The target is human abasic site processing protein HMCES: CGRTSCHLPRDVLTRACAYQDRRGQQRLPEWRDPDKYCPSYNKSPQSNSPVLLSRLHFEKDADSSERIIAPMRWGLVPSWFKESDPSKLQFNTTNCRSDTVMEKRSFKVPLGKGRRCVVLADGFYEWQRCQGTNQRQPYFIYFPQIKTEKSGSIGAADSPENWEKVWDNWRLLTMAGIFDCWEPPEGGDVLYSYTIITVDSCKGLSDIHHRMPAILDGEEAVSKWLDFGEVSTQEALKLIHPTENITFHAVSSVVNNSRNNTPECLAPV

The starting nanobody, numbered sequentially along its chain: EVQLVESGGRLVRTGGSLRLSCAASGFTFSTYAMGWFRQAPGKEREVVAAISWSGGITWHADFVKGRFTISRDNAKNTVYLQMNSLKPEDTAVYYCAAKSYHFYDSPKEYDYWGQGTQVTVSS

Predicted structure:
Amino acid sequence: CGRTSCHLPRDVLTRACAYQDRRGQQRLPEWRDPDKYCPSYNKSPQSNSPVLLSRLHFEKDADSSERIIAPMRWGLVPSWFKESDPSKLQFNTTNCRSDTVMEKRSFKVPLGKGRRCVVLADGFYEWQRCQGTNQRQPYFIYFPQIKTEKSGSIGAADSPENWEKVWDNWRLLTMAGIFDCWEPPEGGDVLYSYTIITVDSCKGLSDIHHRMPAILDGEEAVSKWLDFGEVSTQEALKLIHPTENITFHAVSSVVNNSRNNTPECLAPV
Amino acid sequence: EVQLVESGGRLVRTGGSLRLSCAASGFTFSTYAMGWFRQAPGKEREVVAAISWSGGITWHADFVKGRFTISRDNAKNTVYLQMNSLKPEDTAVYYCAAKSYHFYDSPKEYDYWGQGTQVTVSS
């Protein structure tokens, strides 16, 4: 998983993240560094994307079921990294394989500190290799969505106005991540960065690609992954598995160029 | 205390019409999406229609499309289901349900549920 879409305006994104804390209280996540949020249909590694994490990471004695939303750098920079430039990291931390997460120091250490996050996206892209050619067919992959209508407009189909309303009720993809905090040796702000955990693809995606992000399907899974105060690493890792509750459609090659940031990137072809 | 109270269910003839109401209290109604579900004996609960927190977006199941209309009145904290051209297959207990902001087609996603109101459609 190396390309996502996360394009919603901040207020729409925040409402899509409404949740209940452990006491049943309705809440919206509180933003940290909201000015670093850069919405785009075409996010690549090293860009910032919003993640959810427990308030307990920021506030002594906070309720660990309360959520913070913050933009973080895609591509985990370990806290022990000694160079001044994160681009000099000599191994790829865009993704973390679930079957080796406890064997890699870059991931095991922050995971042991409870540094679990939920990576948010509209969905992700994967490229299917076509047999016998070097051509690749991109697909946009996302949670199944309920088809919305304008109020009072029964049966209205596929008009541009109805297309735009799809996003007002969009179910965000929620992927399991690990983050770390790196203090630059020359000073400056702490860099928060994340990796997306991957698993073997479910049967439904296996013809597109052999790996998929570890998807947290539903609020129980999301809550348990985030709540490092109440849910141990060992218990949290039981949440990491493929899901069949996923859908996709083919998209044009516009998305291939990471500079293209238009709705055409995810439009069905 | 959160309460959702359905009303308006009764016996009607095939082809008839009925309007269900669901009165909400104990939470900020205008920040919740609402759904109508139904459950016939021996069947699983299924989504019939849903409406966003603002009322600007709706969804109706294919089996009721063109016959049922969901609506809401945020000033009265009430969601409605107008049911026209009723069929015997529509016989079920109808439930309203609430979820913060967004609606879904799965009952598992909803936080609050009413007790239900019986709709019976006779030949």

All structures and binding outcomes here are computational estimates, and none has been measured.

The first candidate is D111→H in the binder's CDR3 loop, where the aspartate only grazes target Q20. If you make this substitution, predicted binding goes up. The histidine rests against target Q20 and Q26 and hydrogen bonds to Q26, probably because its polar ring offers both surface and a bonding partner to these amides. This becomes the current lead.

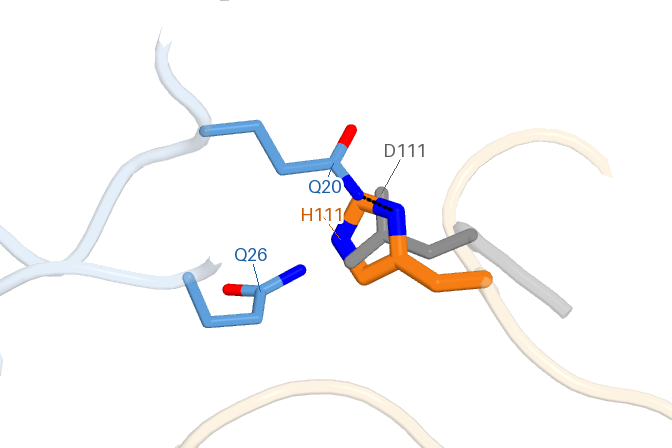
D111→H beside target Q20 and Q26, with the old side chain gray, the new one orange and target residues blue. The close-ups each come from a single predicted structure, whose polar contacts are dashed; the text counts only contacts that most of the models share.

Next comes H102→Y/H111→D. Binder H102, also in CDR3, sits against target A16 and N169 and hydrogen bonds to the D168 backbone, while H111 holds the two glutamines. This version is predicted to bind far more loosely, with no reliable placement on the target. Tyrosine may be too large for position 102, though the reversion at 111 could contribute.

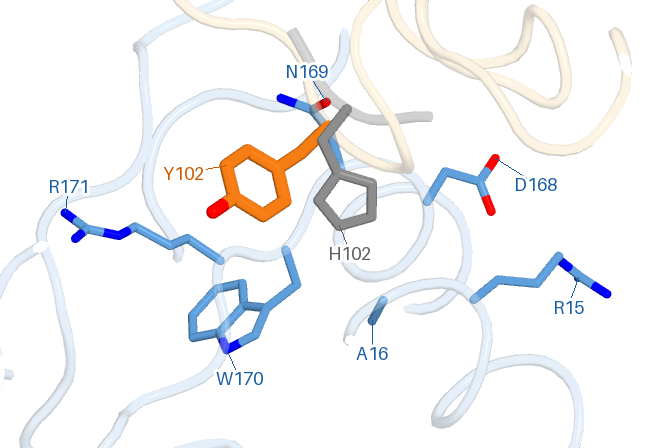
H102→Y near target A16, D168 and N169.

G26→R/H102→Q/H111→D changes the same two contact residues, plus a CDR1 glycine with no steady partner. With these substitutions, modelled binding weakens sharply. No dependable complex emerges, so the contacts cannot tell us which change is responsible.

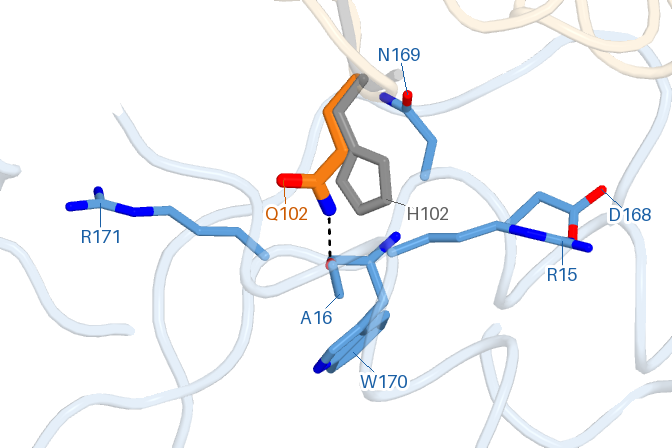
H102→Q among target A16, D168, N169 and W170.

H102→Q/Y104→S/H111→D combines that CDR3 pair with a change to Y104, which lies against target R171. The prediction is a much worse binder, without a settled pose. Serine would give up the broad face that tyrosine offers an arginine, but its effect is not isolated.

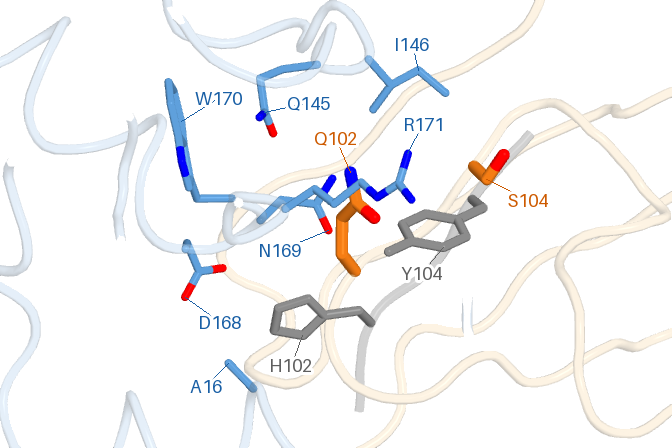
H102→Q and Y104→S near target A16, N169 and R171.

In T58→V/S100→M, the CDR2 threonine shares a backbone hydrogen bond with target E149, and the CDR3 serine brushes target A18 and Q26. The variant behaves computationally much like the current lead and is not kept. The V58 backbone bonds to target K147 instead, and M100 makes fuller contact with A18 and Q26. These changes may be minor, or may offset each other.

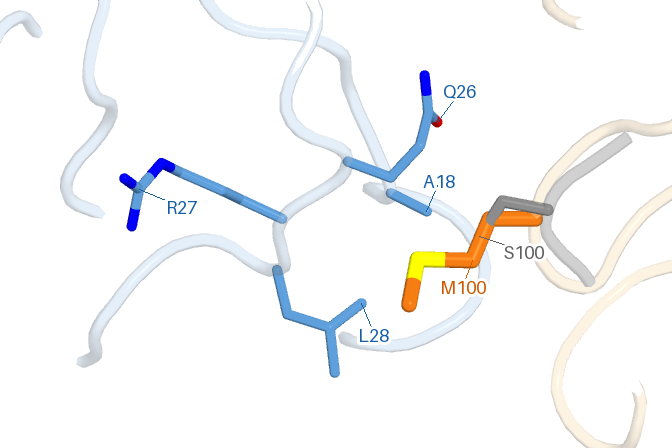
S100→M beside target A18 and Q26.

S100→V/H102→Q/H111→D alters that lightly engaged serine along with the histidines facing target N169 and Q26. Computed against the current lead, the outcome is strongly negative for binding. The pose is too uncertain to suggest a cause.

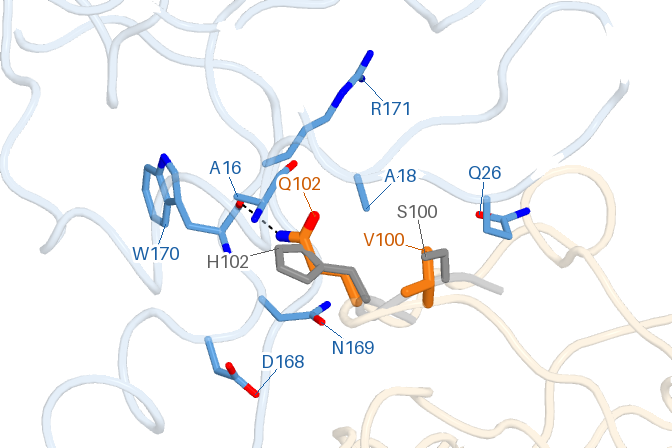
H102→Q and S100→V with target A16, A18, Q26 and N169.

G56→D/H102→Q/H111→D replaces both histidines again, along with a CDR2 glycine that has no steady contact. If you make these three, predicted binding goes up, and all pass into the current lead. Q102 still lies against target A16 and N169 but bonds to the W170 backbone, while D111 bonds to target Q26.

D56 skims target E149, K150 and K165. Since the same CDR3 pair fared badly in other company, D56 seems to make the difference, perhaps by attracting the lysines, though such light contacts are a thin explanation.

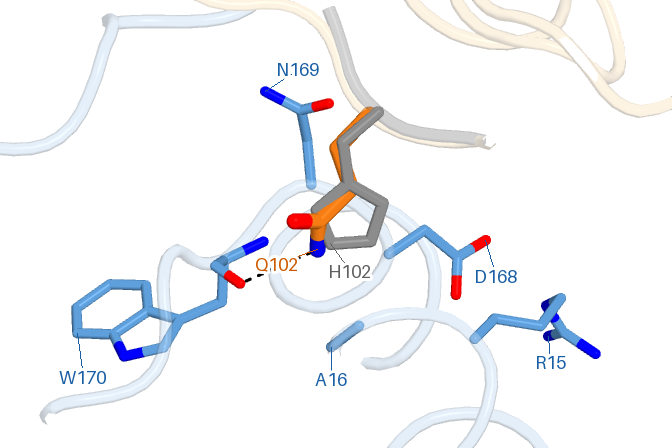
H102→Q with target A16, N169 and W170.

D56→G/Q102→S removes that aspartate near the lysines and shortens the glutamine that reaches target W170. This candidate is expected to bind far more loosely, and its position on the target is unresolved. Serine may be too short for the backbone bond, and losing D56 may matter too.

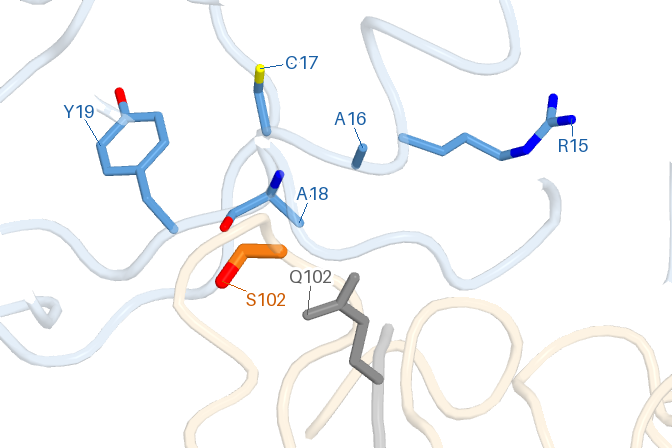
Q102→S near target R15, A16 and A18, with the old binder laid onto the new pose.

D56→G/Q102→L makes the same reversion and puts leucine in place of the hydrogen-bonding glutamine. With this pair, predicted binding weakens greatly, leaving no trustworthy pose. Leucine is similar in size but its side chain cannot hydrogen bond, a plausible cost that is again entangled with the loss of D56.

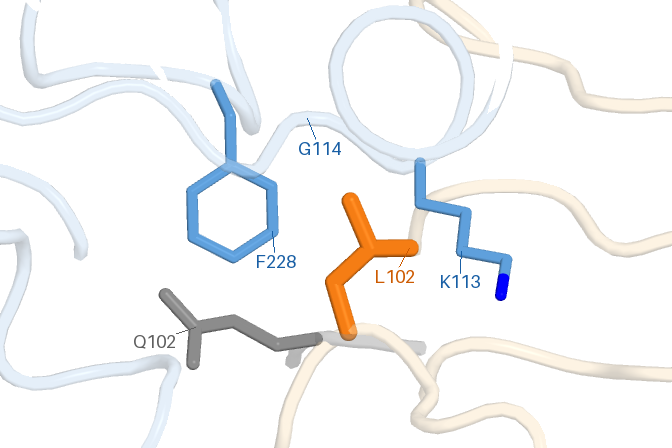
Q102→L near target K113, G114 and F228, with the old binder laid onto the new pose.

S54→R/D56→G/K99→R/D111→N spans CDR2 and CDR3. Binder S54 and K99 have no steady partners, D56 has only glancing ones, and D111 meets target Q20 and Q26. The prediction is a better binder, which becomes the current lead.

N111 hydrogen bonds to both glutamines, probably helped by an amide that can donate as well as accept. R99 grazes target A18, R54 stays free, and binder W53 gains a bond to target D168. In this setting, Q102 evidently does not need D56.

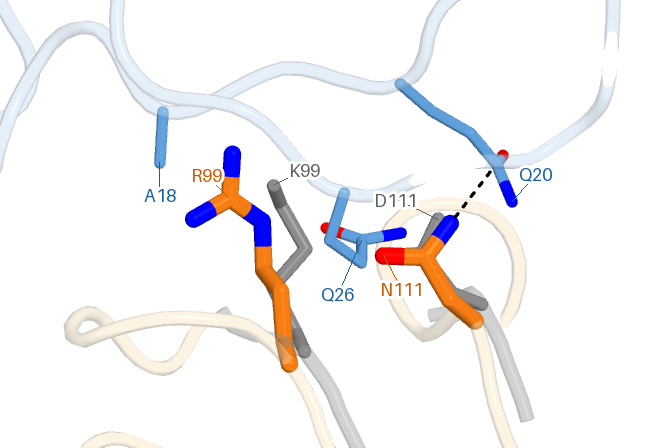
D111→N and K99→R beside target A18, Q20 and Q26.

W53→N/Q102→W/F103→Y changes three contact residues. W53 meets target R15 and D168, Q102 bonds to target W170, and F103 lies against target I146 and N169. In the prediction, this variant behaves as a severely compromised binder with no clear pose. Losing a large ring at 53 or crowding either CDR3 position could be responsible.

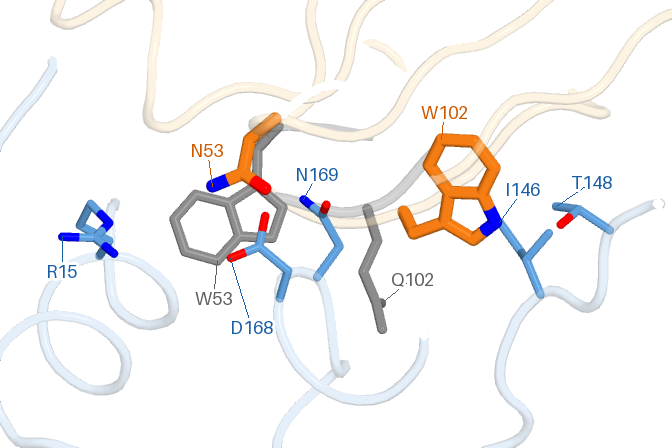
Q102→W and W53→N near target R15, D168 and N169, with the old binder laid onto the new pose.

In T28→D/R54→H/W59→H, only the CDR2 tryptophan starts with steady contacts, leaning on target I146 and bonding to the K147 backbone. Computed against the current lead, the outcome is positive for binding, and all three are carried forward.

H59 keeps both contacts with a smaller ring, D28 makes none, and H54 bonds to target D168 as W53 lets go of it. The backbones of binder G55 and G56 also gain bonds to target S151. A better-seated CDR2 is a reasonable explanation, though no single substitution can claim it.

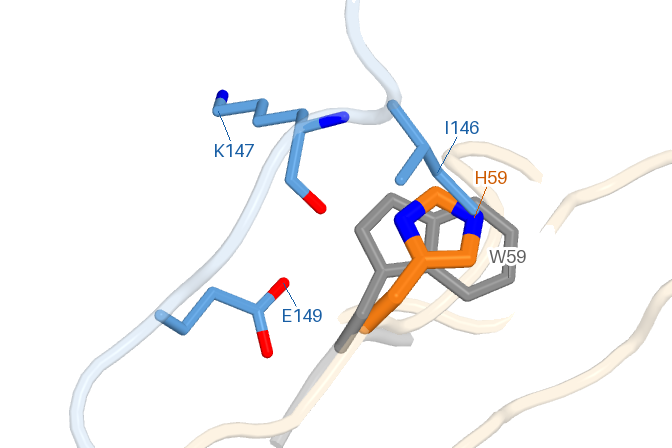
W59→H beside target I146, K147 and E149.

D28→T/H59→W/S100→P reverts the free aspartate and the histidine at target K147, and replaces the serine resting on target Q26. If you make these changes, predicted binding goes down. W59 keeps the backbone bond and P100 meets target A18 and Q26, but the binder shifts, losing the S151 bonds and the contact between its Y32 and target Q26. The larger ring or the rigid proline may force that movement.

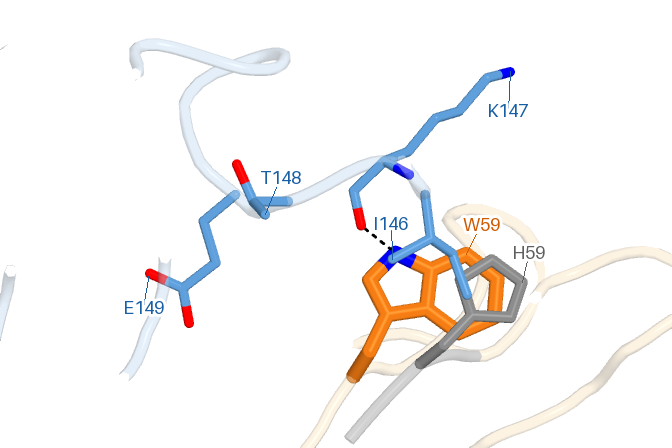
H59→W with target I146, K147, T148 and E149.

H59→Y/R99→H changes the same histidine and the arginine that brushes target A18. This one is predicted to bind more loosely. Y59 touches target I146 without the K147 bond, H99 has no steady partner, and binder N111 loses hold of target Q20. Tyrosine lacks the ring NH shared by histidine and tryptophan, which may explain the missing backbone bond.

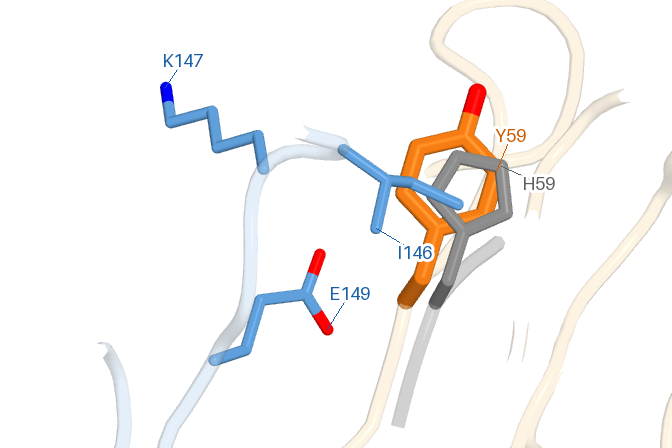
H59→Y near target I146, K147 and E149.

H59→Y/Y101→F again replaces the histidine at target K147 and removes the hydroxyl from a CDR3 ring lying across target R15, A18 and L28. With both, modelled binding holds steady, and the current lead stays. F101 retains R15 and L28, suggesting that the ring does most of the work. Y59 again lacks the K147 bond, and the contacts do not show why the pair escapes a penalty.

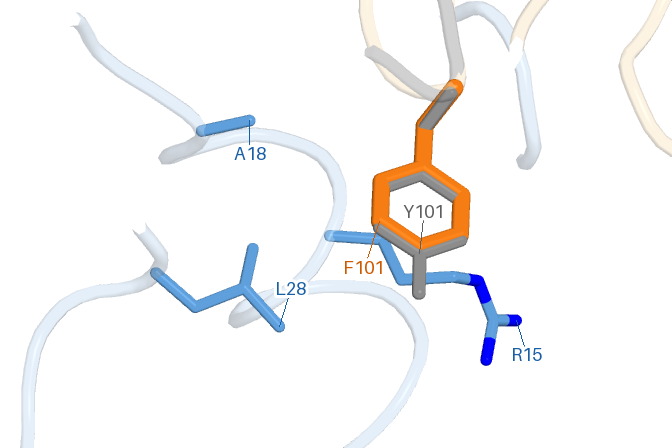
Y101→F among target R15, A18 and L28.

G55→S/G56→S/E109→N replaces the glycines bonded to target S151 and a CDR3 glutamate that grazes target G218. The prediction is a slightly better binder, enough to become the current lead. S55 and N109 have no steady contacts, but S56 bonds to target E164 and, through its backbone, K165. Binder D62 gains a salt bridge to target K147, and R99 a bond to the target's A18 backbone. Trading old bonds for new ones may explain why the gain is small.

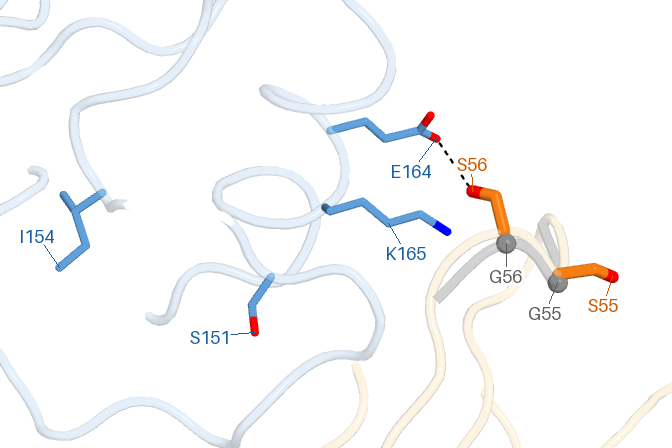
G56→S and G55→S with target S151, E164 and K165.

H59→Y now comes alone, replacing a histidine that lies against target I146 and K147 and bonds to the latter's backbone. The variant behaves as a weaker binder in the prediction. Y59 keeps only I146, and binder S56 and I57 lose contact with target E164. This points to tyrosine fitting less well here and unsettling the nearby loop.

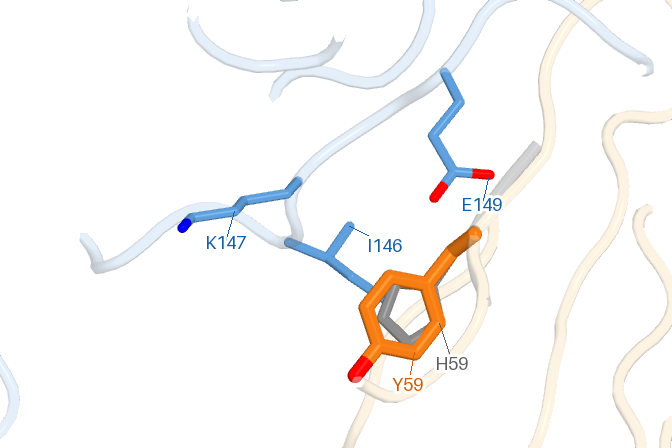
H59→Y beside target I146, K147 and E149.

S100→P changes only the serine lightly touching target A18 and Q26. Computed against the current lead, the outcome is flat, and the proline is not kept. It sits more closely against both residues, but binder Y32 loses target Q26 and R99 loses its backbone partner, so gains and losses may cancel.

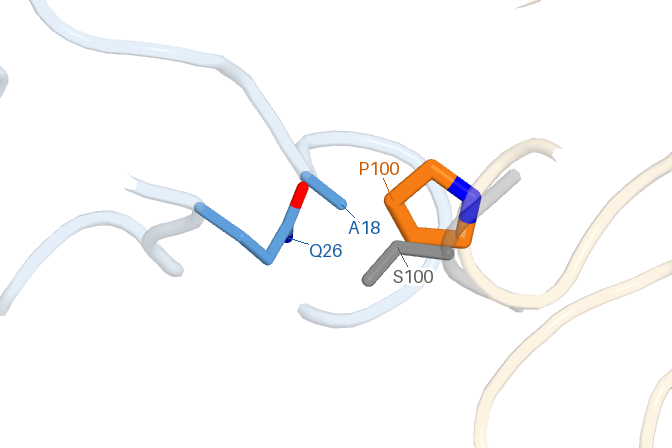
S100→P with target A18 and Q26.

F103→Y adds a hydroxyl to a ring nestled among target I146, T148 and N169, at a position whose backbone also bonds to N169. If you make this substitution, predicted binding drops steeply, and no convincing pose remains. The site probably has no room or bonding partner for the extra polar group.

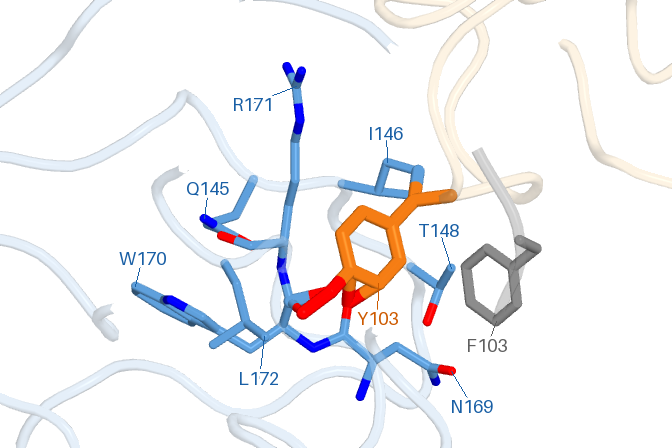
F103→Y among target I146, T148 and N169.

The best design overall is the one produced by G55→S/G56→S/E109→N. It has a confidently modelled interface and is predicted to bind far better than the starting nanobody, from which it differs by T28→D/S54→H/G55→S/G56→S/W59→H/K99→R/H102→Q/E109→N/D111→N.

Its sequence: EVQLVESGGRLVRTGGSLRLSCAASGFDFSTYAMGWFRQAPGKEREVVAAISWHSSITHHADFVKGRFTISRDNAKNTVYLQMNSLKPEDTAVYYCAARSYQFYDSPKNYNYWGQGTQVTVSS

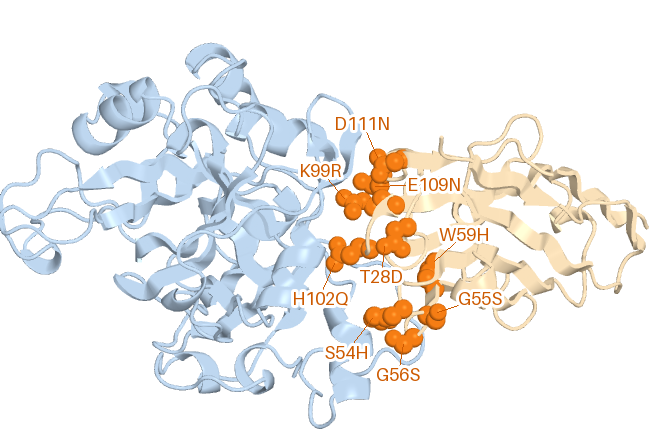
The whole final complex, with the target pale blue, the binder pale orange and side chains that differ from the start as orange spheres.

Against HMCES, the predictions favor a CDR3 that combines aromatic rings with compact hydrogen-bonding groups. Binder position 103 wants phenylalanine against target I146, T148 and N169, with rings at 101 and 104 covering target R15 and R171. Glutamine or histidine at 102 can reach the target backbone, although glutamine's success depends on the accompanying substitutions. Asparagine or histidine at 111 suits target Q20 and Q26.

In CDR2, the favored design keeps W53 against target R15 and T58 bonded to target E149. It adds polar side chains at 54 and 56 for the target's acidic E164 and D168, and uses histidine at 59 to bond to the target's K147 backbone.

The predictions argue most directly against tyrosine at binder position 103 and, less strongly, at 59. Large aromatics, leucine and serine at 102 also look risky, though each appears only alongside other changes. Extra packing at 100 brings no predicted gain, so a closer local fit has to be weighed against what the rest of the interface gives up.